# Reading a nanobody interface with a universal stress protein

The target is a universal stress protein from Halalkalicoccus jeotgali, possibly just one domain of it.

Target sequence: MIVAAAIDGGRSSGHLVSEAAELADALGRELHVIHVMEQADMKQGTGDVEGPDARSIKQQAKDIAADTSSATSADFTPIGLIGQPVREVIEYTKVTI

Starting nanobody (VHH): QVKLEESGGGSVQAGGSLRLSCAASGHTFSNYDMGWFRQVPGKEREGVARISTSDGSTWYADSVRDRFTISQDNAKNTVYLQMNSLKLEDTAIYYCTLELGLSSYSYSFIFVWGQGTQVTVSS

This is the structural model for those sequences.
């Protein structure tokens, strides 16, 4: 089982990642840092929806998770997901042992 | 050093009662939820009960409503699940959950499962 840190990419996300890293170490678990991108937030301003696919959008979310956590000294696994943040994180943690 | 420790599992006859405990010791966040999920072998984990430690609001799955009660002891950072009128179908591994919110941003949180405690209801 993992410790999941869901982050929105804002300024206080680094502090949340640090708290999650301490918890993961205390429990002897891996730390996964997760950003969830909602479907509606993935459109560009041009209305062009022909090109985007779920893999590219997940990679963008993963990059946000990685970039937000880059200052932490702890090991972590960056994860990008699509959907409703709370539901997707809980479902992710159910299958990640 | 934070710990999430479950206790109170065991065997009981149908119609009996058990009380599960889950202590989140070693750290205090100002805004967090605790709850219980359960898993029958071969099935997905399902939500059982949840309590917000900030305002005491609760949620229950329909299958346990009026039989189970979730409550909290804020002085001990502990939540309890009082399980009454237990049925054979309540046999499962019960997992404590901790969701910690650290900021006013909309979905920034930490989510953690407990190790699980077995509840066995027999006829």
């Amino acid at each position: 089982m993992i410790v999941a840190a869901a982050i929105d990419g804002g300024r206080s996300s680094g502090h949340l990642v640090s708290e999650a890293a301490e918890l993961a170490d205390a429990l002897g678990r891996e730390l996964h840092v997760i950003h969830v991108m909602e479907q509606a937030d993935m459109k560009q301003g041009t209305g062009d929806v022909e090109g985007p696919d779920a893999r590219s959008i997940k990679q963008q979310a993963k990059d946000i998770a990685a970039d937000t956590s880059s200052a932490t000294s702890a090991d972590f696994t960056p994860i990008g997901l699509i959907g409703q943040p709370v539901r997707e994180v809980i479902e992710y943690t159910k299958v990640t042992i | 050093q934070v710990k999430l420790e479950e206790s109170g599992g065991g065997s009981v006859q149908a119609g009996g009662s058990l009380r599960l405990s889950c202590a989140a010791s070693g750290h205090t966040f100002s805004n967090y939820d605790m709850g219980w999920f359960r898993q029958v072998p071969g099935k997905e984990r399902e939500g059982v009960a949840r309590i917000s430690t900030s305002d005491g609001s609760t949620w229950y799955a329909d299958s346990v409503r009026d039989r189970f009660t979730i409550s909290q002891d804020n002085a001990k950072n502990t939540v309890y699940l009082q399980m009454n009128s237990l049925k054979l179908e309540d046999t499962a591994i019960y997992y404590c959950t901790l969701e910690l919110g650290l900021s006013s941003y909309s979905y920034s949180f930490i989510f953690v499962w407990g190790q699980g405690t077995q509840v066995t209801v027999s006829s």

Residues are numbered sequentially along each chain, without an antibody numbering scheme. Every structure and outcome here is computed, not measured.

The site comprises a target strand around Ala4 and Ala6, the following loop at Asp8, and helices bearing Leu16 to Leu23 and Pro85 to Lys94. The binder's CDR3 pairs with the strand through the backbones of Phe109 and Phe111, while its framework residues Phe37, Arg45 and Trp113 meet target Lys94.

Each variant mutates the running best nanobody, initially the starting design, and is compared with it.

## E99Q/S106Y

Problem: Is E99Q/S106Y predicted to enhance affinity, reduce it or be neutral?

Solution: Enhance it, so this becomes the running best. In CDR3, Glu99 had no stable contact, while neutral Gln99 grazes target Val86. Ser106 only brushed target Asp8, and the larger Tyr106 packs against it. Added surface or the removed charge could explain the gain.

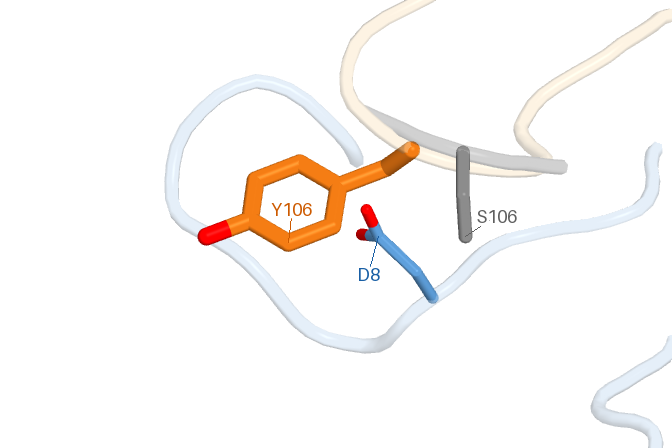
S106Y beside target Asp8, with the old side chain gray, the new one orange and target residues blue. In every panel, a dashed line is a polar contact in that particular model; the text follows the consensus of the predictions, so the two can differ.

## F109Y/I110P

Problem: Does F109Y/I110P leave predicted affinity intact?

Solution: No, it drops sharply, and the running best stands. No reliable pose emerges. Phe109 packed against target Ala6, Pro85, Val86 and Val89, and Ile110 against Leu16, Glu19 and Ala20. Tyrosine brings a hydroxyl to a nonpolar patch, and proline may distort the paired backbone.

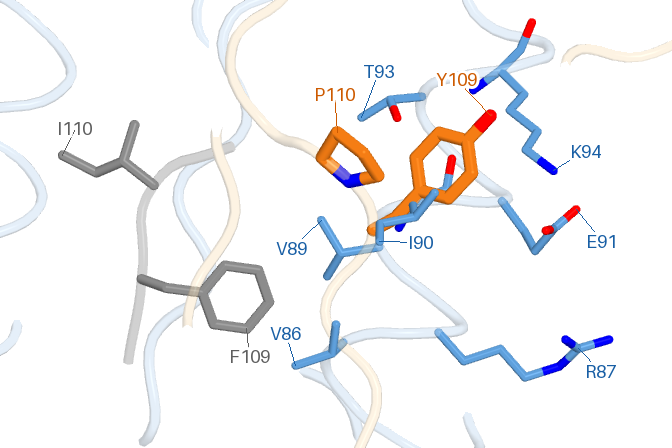
F109Y/I110P laid onto the earlier pose, near target Val86, Val89 and Ile90.

## L102F/F109W

Problem: Can I order L102F/F109W without expecting to lose binding?

Solution: No, predicted binding falls steeply, so neither mutation is kept. The model cannot place this variant with confidence. CDR3's Leu102 had no lasting contact to lose, whereas tryptophan may be too bulky for Phe109's place between the target's strand and helix.

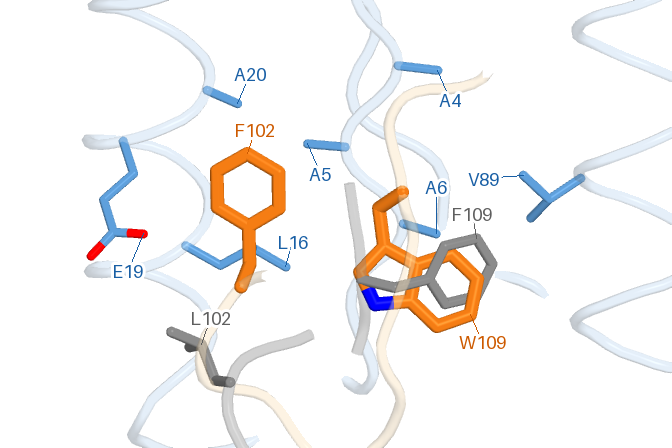
L102F/F109W with target Ala6, Leu16 and Val89.

## F29I/L102F/S108N

Problem: How would you classify the predicted effect of F29I/L102F/S108N on affinity?

Solution: Affinity-enhancing, and all three mutations join the running best. Ser108 hydrogen-bonded to target Asp8; the longer Asn108 bonds to Ser12 and Ser13 and packs on Ser13 and Leu16. Its amide, both donor and acceptor, suits those serines. Neighboring Tyr107 gains contacts with target Ala6 and Ile7.

In CDR1, Ile29 gives up Phe29's packing on target Leu16 and Glu19, and binder Val112 loses target Leu23. Position 102 still has no steady contact. Asn108 is a plausible but unisolated source of the gain. Phe102 being tolerated here also casts suspicion on F109W in the previous variant.

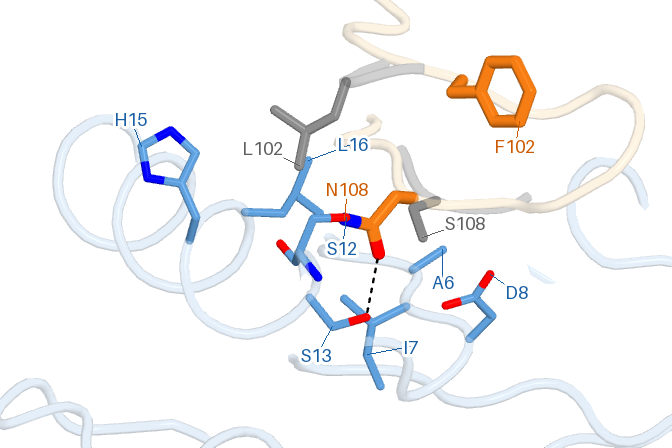
S108N and L102F with target Asp8, Ser12, Ser13 and Leu16.

## Y106R/Y107V/I110P

Problem: Does modelled affinity survive Y106R/Y107V/I110P?

Solution: No, it falls greatly, and the variant is discarded. There is no dependable pose. Tyr106 now only skimmed target Asp8, but Tyr107 packed on Ala6, Ile7, Asp8 and Pro85 and hydrogen-bonded to His35 and the Val36 backbone. Valine lacks that reach, and proline again threatens the strand pairing.

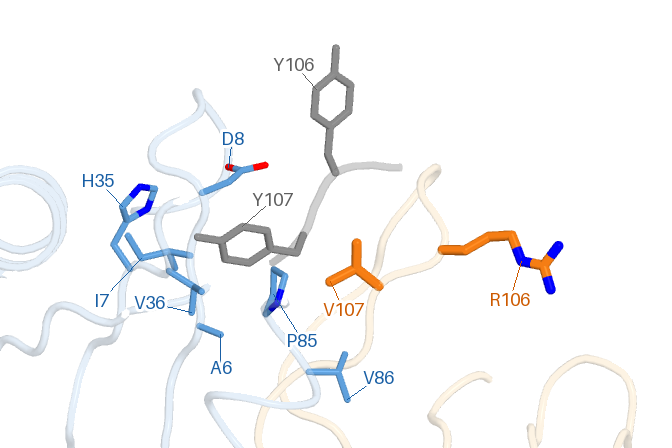
Y107V and Y106R laid onto the earlier pose, near target Asp8, His35 and Val36.

## Y106I/N108H

Problem: Is Y106I/N108H a safe order, going by predicted binding?

Solution: No, much weaker binding is expected, and the running best stays. The pose becomes uncertain. Histidine's ring may not fit where Asn108 met target Ser12 and Ser13, though isoleucine at the lightly engaged position 106 could also disturb the loop.

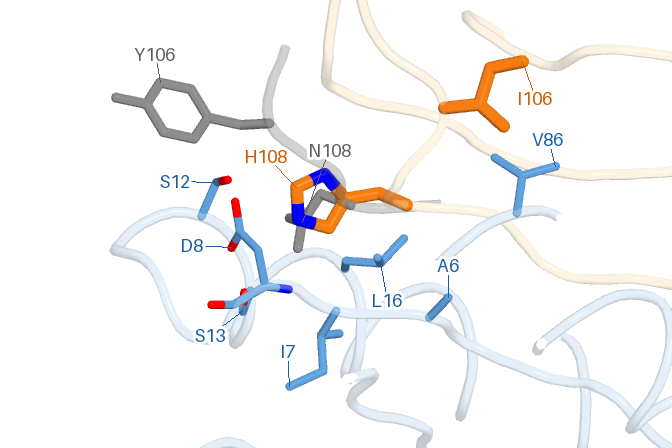
Y106I/N108H with target Asp8, Ser12, Ser13 and Leu16.

## Y106N/Y107V/F111Y

Problem: Should Y106N/Y107V/F111Y be classed as enhancing, reducing or neutral for predicted affinity?

Solution: Reducing, so it is set aside. Asn106 brushes target Asp8 as tyrosine did, and Tyr111 preserves Phe111's backbone pairing with Ala4 and packing on Ile90 and Thr93. Val107 keeps only a backbone pairing with target Asp8 and packing on Pro85. Losing the rest of Tyr107's network is the likeliest cost.

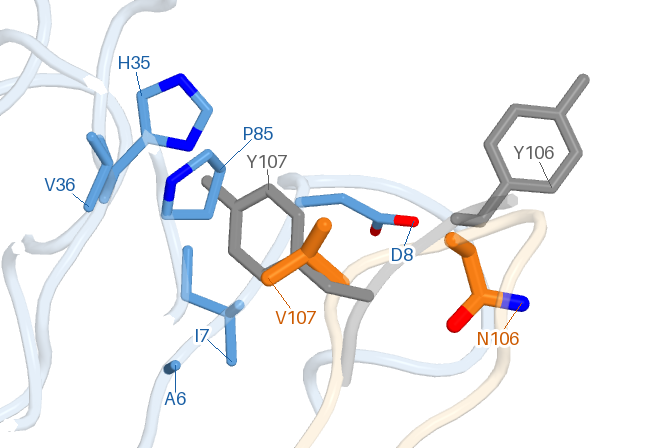
Y107V and Y106N with target Asp8, His35 and Pro85.

## T28V/F111Y

Problem: Is computed affinity preserved with T28V/F111Y?

Solution: No, it drops a long way, and neither mutation is retained. Valine lacks the hydroxyl with which CDR1's Thr28 bonded to target Glu19. Tyr111 still meets target Ala4 and Ile90 but loses Thr93. Binder Tyr107 and Arg45 also lose backbone hydrogen bonds, suggesting a wider shift.

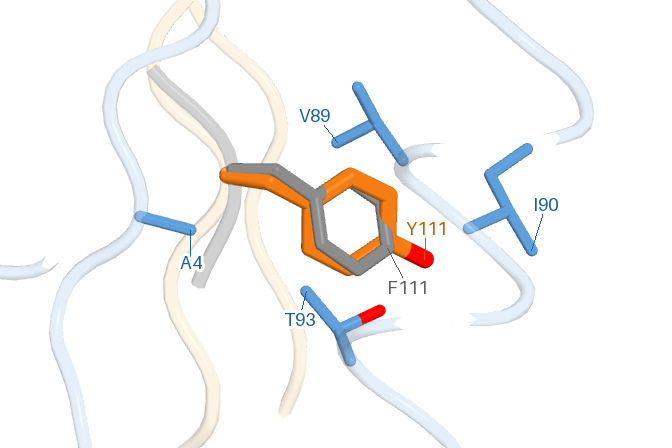
F111Y with target Ala4, Ile90 and Thr93.

## Y107I/F109V

Problem: Could I order Y107I/F109V and expect binding to hold?

Solution: No, the predicted loss is large, leaving the running best unchanged. No credible pose is found. Two CDR3 rings become smaller, branched side chains, which probably cannot reach target His35 or fill the space by Val86 and Val89.

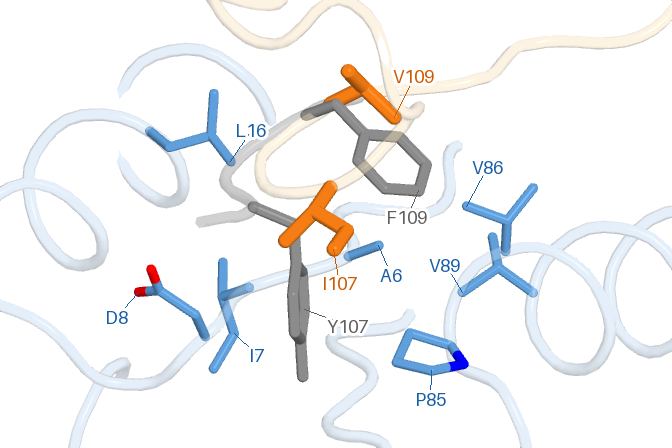
Y107I/F109V with target Ala6, Asp8, Pro85 and Val89.

## N108D/I110L/F111M

Problem: Which way does N108D/I110L/F111M move predicted affinity, if at all?

Solution: Far downward, so it is not adopted. Asp108 keeps a hydrogen bond to target Ser13 but loses Ser12 and puts negative charge beside Asp8. Leu110 trades target Glu19 for Ala5, and Met111 loses Thr93. Binder Phe37 and Arg45 lose contacts with target Lys94. Repulsion and altered packing plausibly outweigh new contacts, such as binder Tyr32's bond to target Glu19.

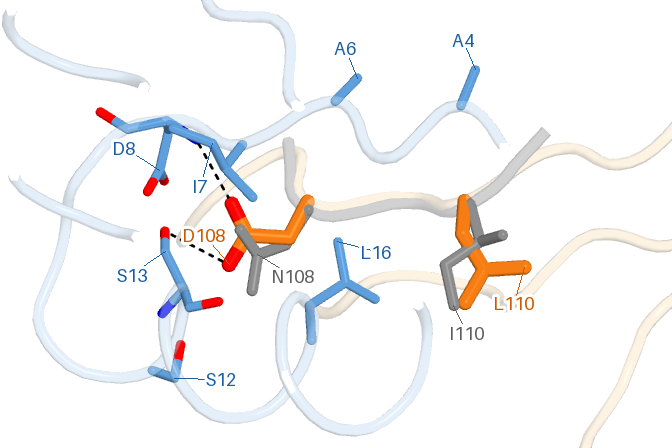
N108D and I110L with target Asp8, Ser13 and Leu16.

## N108D/F111S

Problem: Does the binder keep its predicted affinity with N108D/F111S?

Solution: No, it loses a great deal, and the variant is dropped. Its placement is unreliable. Aspartate again risks repelling target Asp8, while small, polar serine cannot supply Phe111's packing on Ile90 and Thr93.

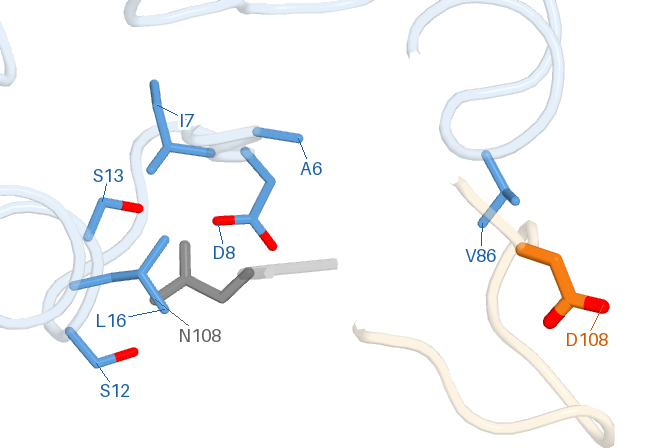
N108D laid onto the earlier pose, near target Asp8, Ser12 and Ser13.

## Y106F/Y107F/F109Y

Problem: Do the predictions let me order Y106F/Y107F/F109Y without worry?

Solution: No, binding is expected to weaken drastically, so the running best remains. Only hydroxyls change, yet no trustworthy pose results. Phe107 cannot make side-chain hydrogen bonds near target His35, and Tyr109 adds polarity by Val86 and Val89. Hydroxyl placement seems to matter, though the effects are not separated.

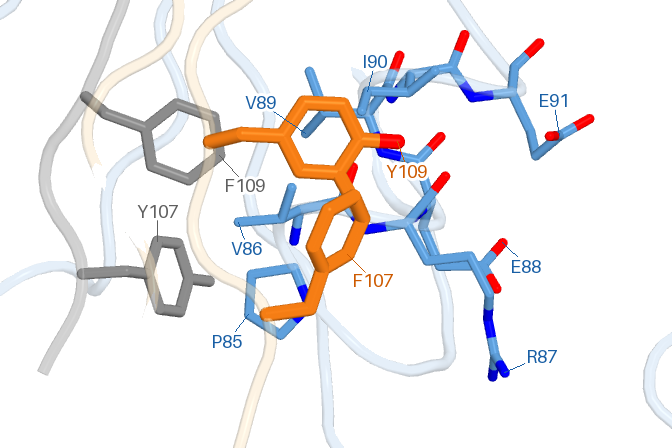
F109Y and Y107F laid onto the earlier pose, near target Pro85, Val86 and Val89.

## N108S/I110V

Problem: Is N108S/I110V enhancing, reducing or neutral in modelled affinity?

Solution: Strongly reducing, and it is not carried forward. The pose is unresolved. Shorter side chains may fall short of target Ser12 and Ser13 at position 108, and Leu16, Glu19 and Ala20 at 110. Earlier designs docked with Ser108, which hints that Val110 contributes.

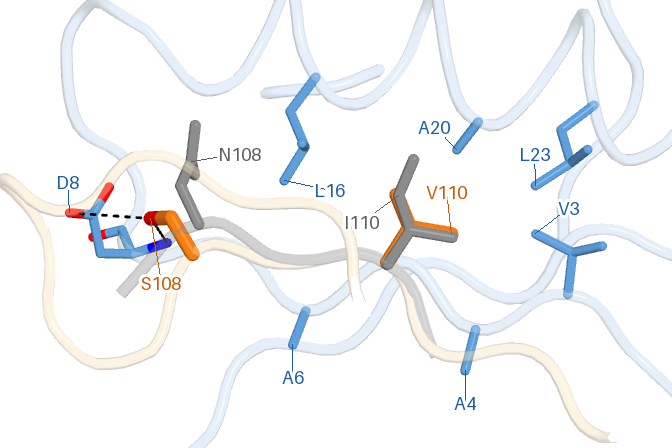
N108S/I110V with target Asp8, Leu16 and Ala20.

## T53V/Q99E

Problem: Does T53V/Q99E leave the expected affinity untouched?

Solution: No, predicted affinity declines, so Thr53 and Gln99 stay. CDR2 position 53 makes no stable contact either way, and Glu99 loses glutamine's light touch on target Val86. Binder Tyr107 gains a bond to target Glu38 but loses Ala6 and Ile7. The effect may be indirect, through loop shape.

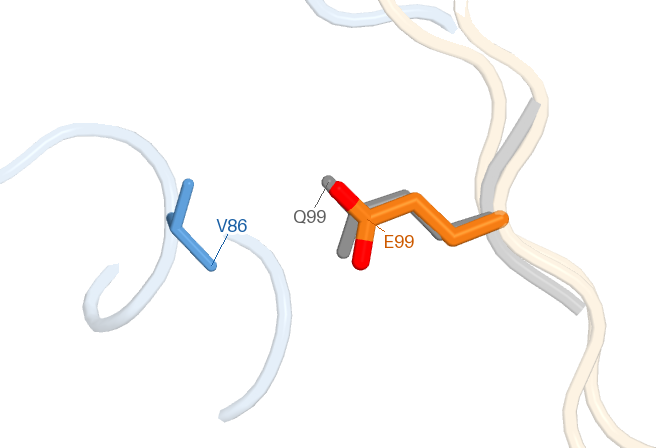
Q99E beside target Val86.

## S103A/F109I/F111Y

Problem: Can I order S103A/F109I/F111Y and count on predicted binding?

Solution: No, it is predicted to be far weaker, and the running best holds. The model settles on no convincing pose. CDR3's Ser103 merely grazed target Val86, so losing the ring at 109 or adding a hydroxyl near target Ile90 at 111 seems more likely to be responsible.

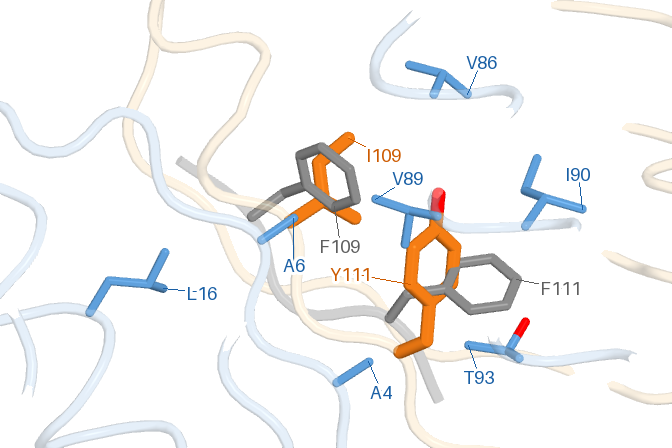
F109I and F111Y with target Ala6, Val89, Ile90 and Thr93.

## T28S/L100D/Y106S

Problem: What class of predicted affinity change does T28S/L100D/Y106S produce?

Solution: A reduction, so these mutations are left behind. Ser28 loses threonine's bond to target Glu19 despite keeping a hydroxyl. CDR3's Leu100 skimmed target Leu23, whereas Asp100 sits near Glu19, probably repelling it. Ser106 brushes target Pro85 and Val86 instead of Asp8, and binder Phe37 loses its packing on target Ile90 and Lys94.

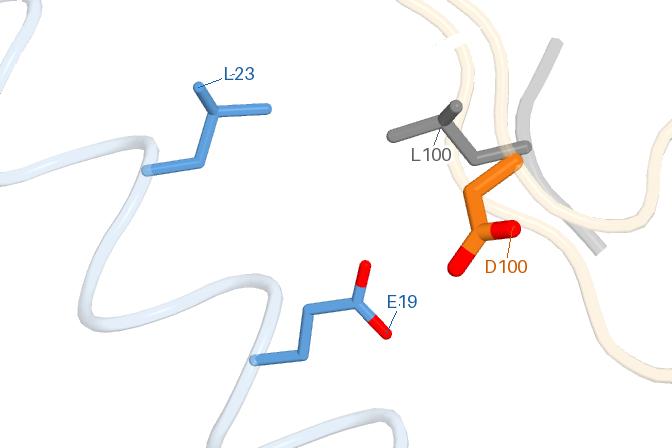
L100D with target Glu19 and Leu23.

## Y106W/F111Y/V112L

Problem: Does predicted affinity withstand Y106W/F111Y/V112L?

Solution: No, it falls heavily, and nothing is kept. No firm pose emerges. All three side chains grow, which may crowd the loop near target Asp8, Phe111's place on Ile90 or Val112's place on Val3.

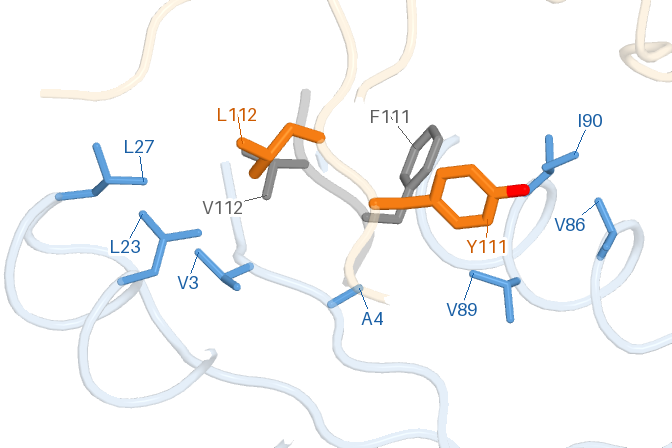
F111Y and V112L with target Val3, Ala4 and Ile90.

## N108D/F111N/V112G

Problem: Can I order N108D/F111N/V112G with no expected cost in binding?

Solution: No, a large loss is predicted, and the running best is unchanged. The variant cannot be reliably docked. Aspartate brings charge toward target Asp8, asparagine replaces the ring on Ile90, and glycine removes the side chain against Val3. Any of these could contribute.

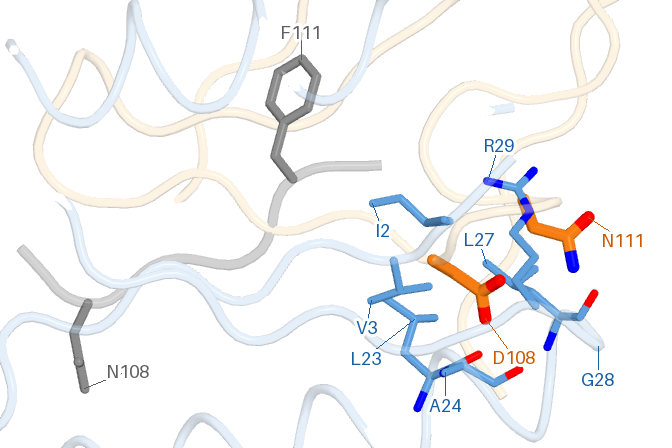
N108D and F111N laid onto the earlier pose, near target Ile2, Val3 and Leu23.

## The resulting design

The best design overall carries F29I/E99Q/L102F/S106Y/S108N. It is predicted to bind far better than the start, with a confidently modelled interface.

Final sequence: QVKLEESGGGSVQAGGSLRLSCAASGHTISNYDMGWFRQVPGKEREGVARISTSDGSTWYADSVRDRFTISQDNAKNTVYLQMNSLKLEDTAIYYCTLQLGFSSYYYNFIFVWGQGTQVTVSS

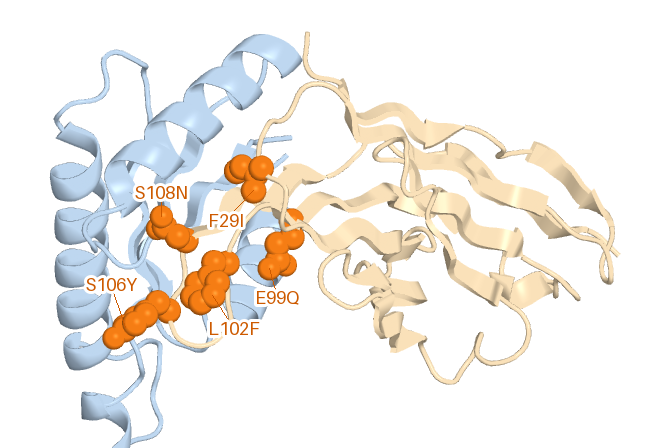
The whole final complex, with the target pale blue, the binder pale orange and side chains that differ from the start as orange spheres.

## What this target wants

The predictions favor a CDR3 that pairs with the target's strand, with binder positions 107 to 113 carrying the interface. Because mutations came in groups, individual preferences are inferences.

Position 107 favors tyrosine, packing along target Ala6 to Asp8 and bonding to His35. Position 108 favors a small, neutral polar residue, with asparagine reaching target Ser12 and Ser13. Phenylalanine suits 109 and 111, against target Val86, Val89 and Ile90. Isoleucine suits 110 against target Leu16 and Ala20, and valine suits 112 against Val3. Thr28 adds a bond to target Glu19, while framework Phe37, Arg45 and Trp113, never varied here, meet target Lys94.

The predictions disfavor acidic residues near target Asp8 or Glu19, proline within the paired segment, and changes to the size or polarity of the rings at 107, 109 and 111.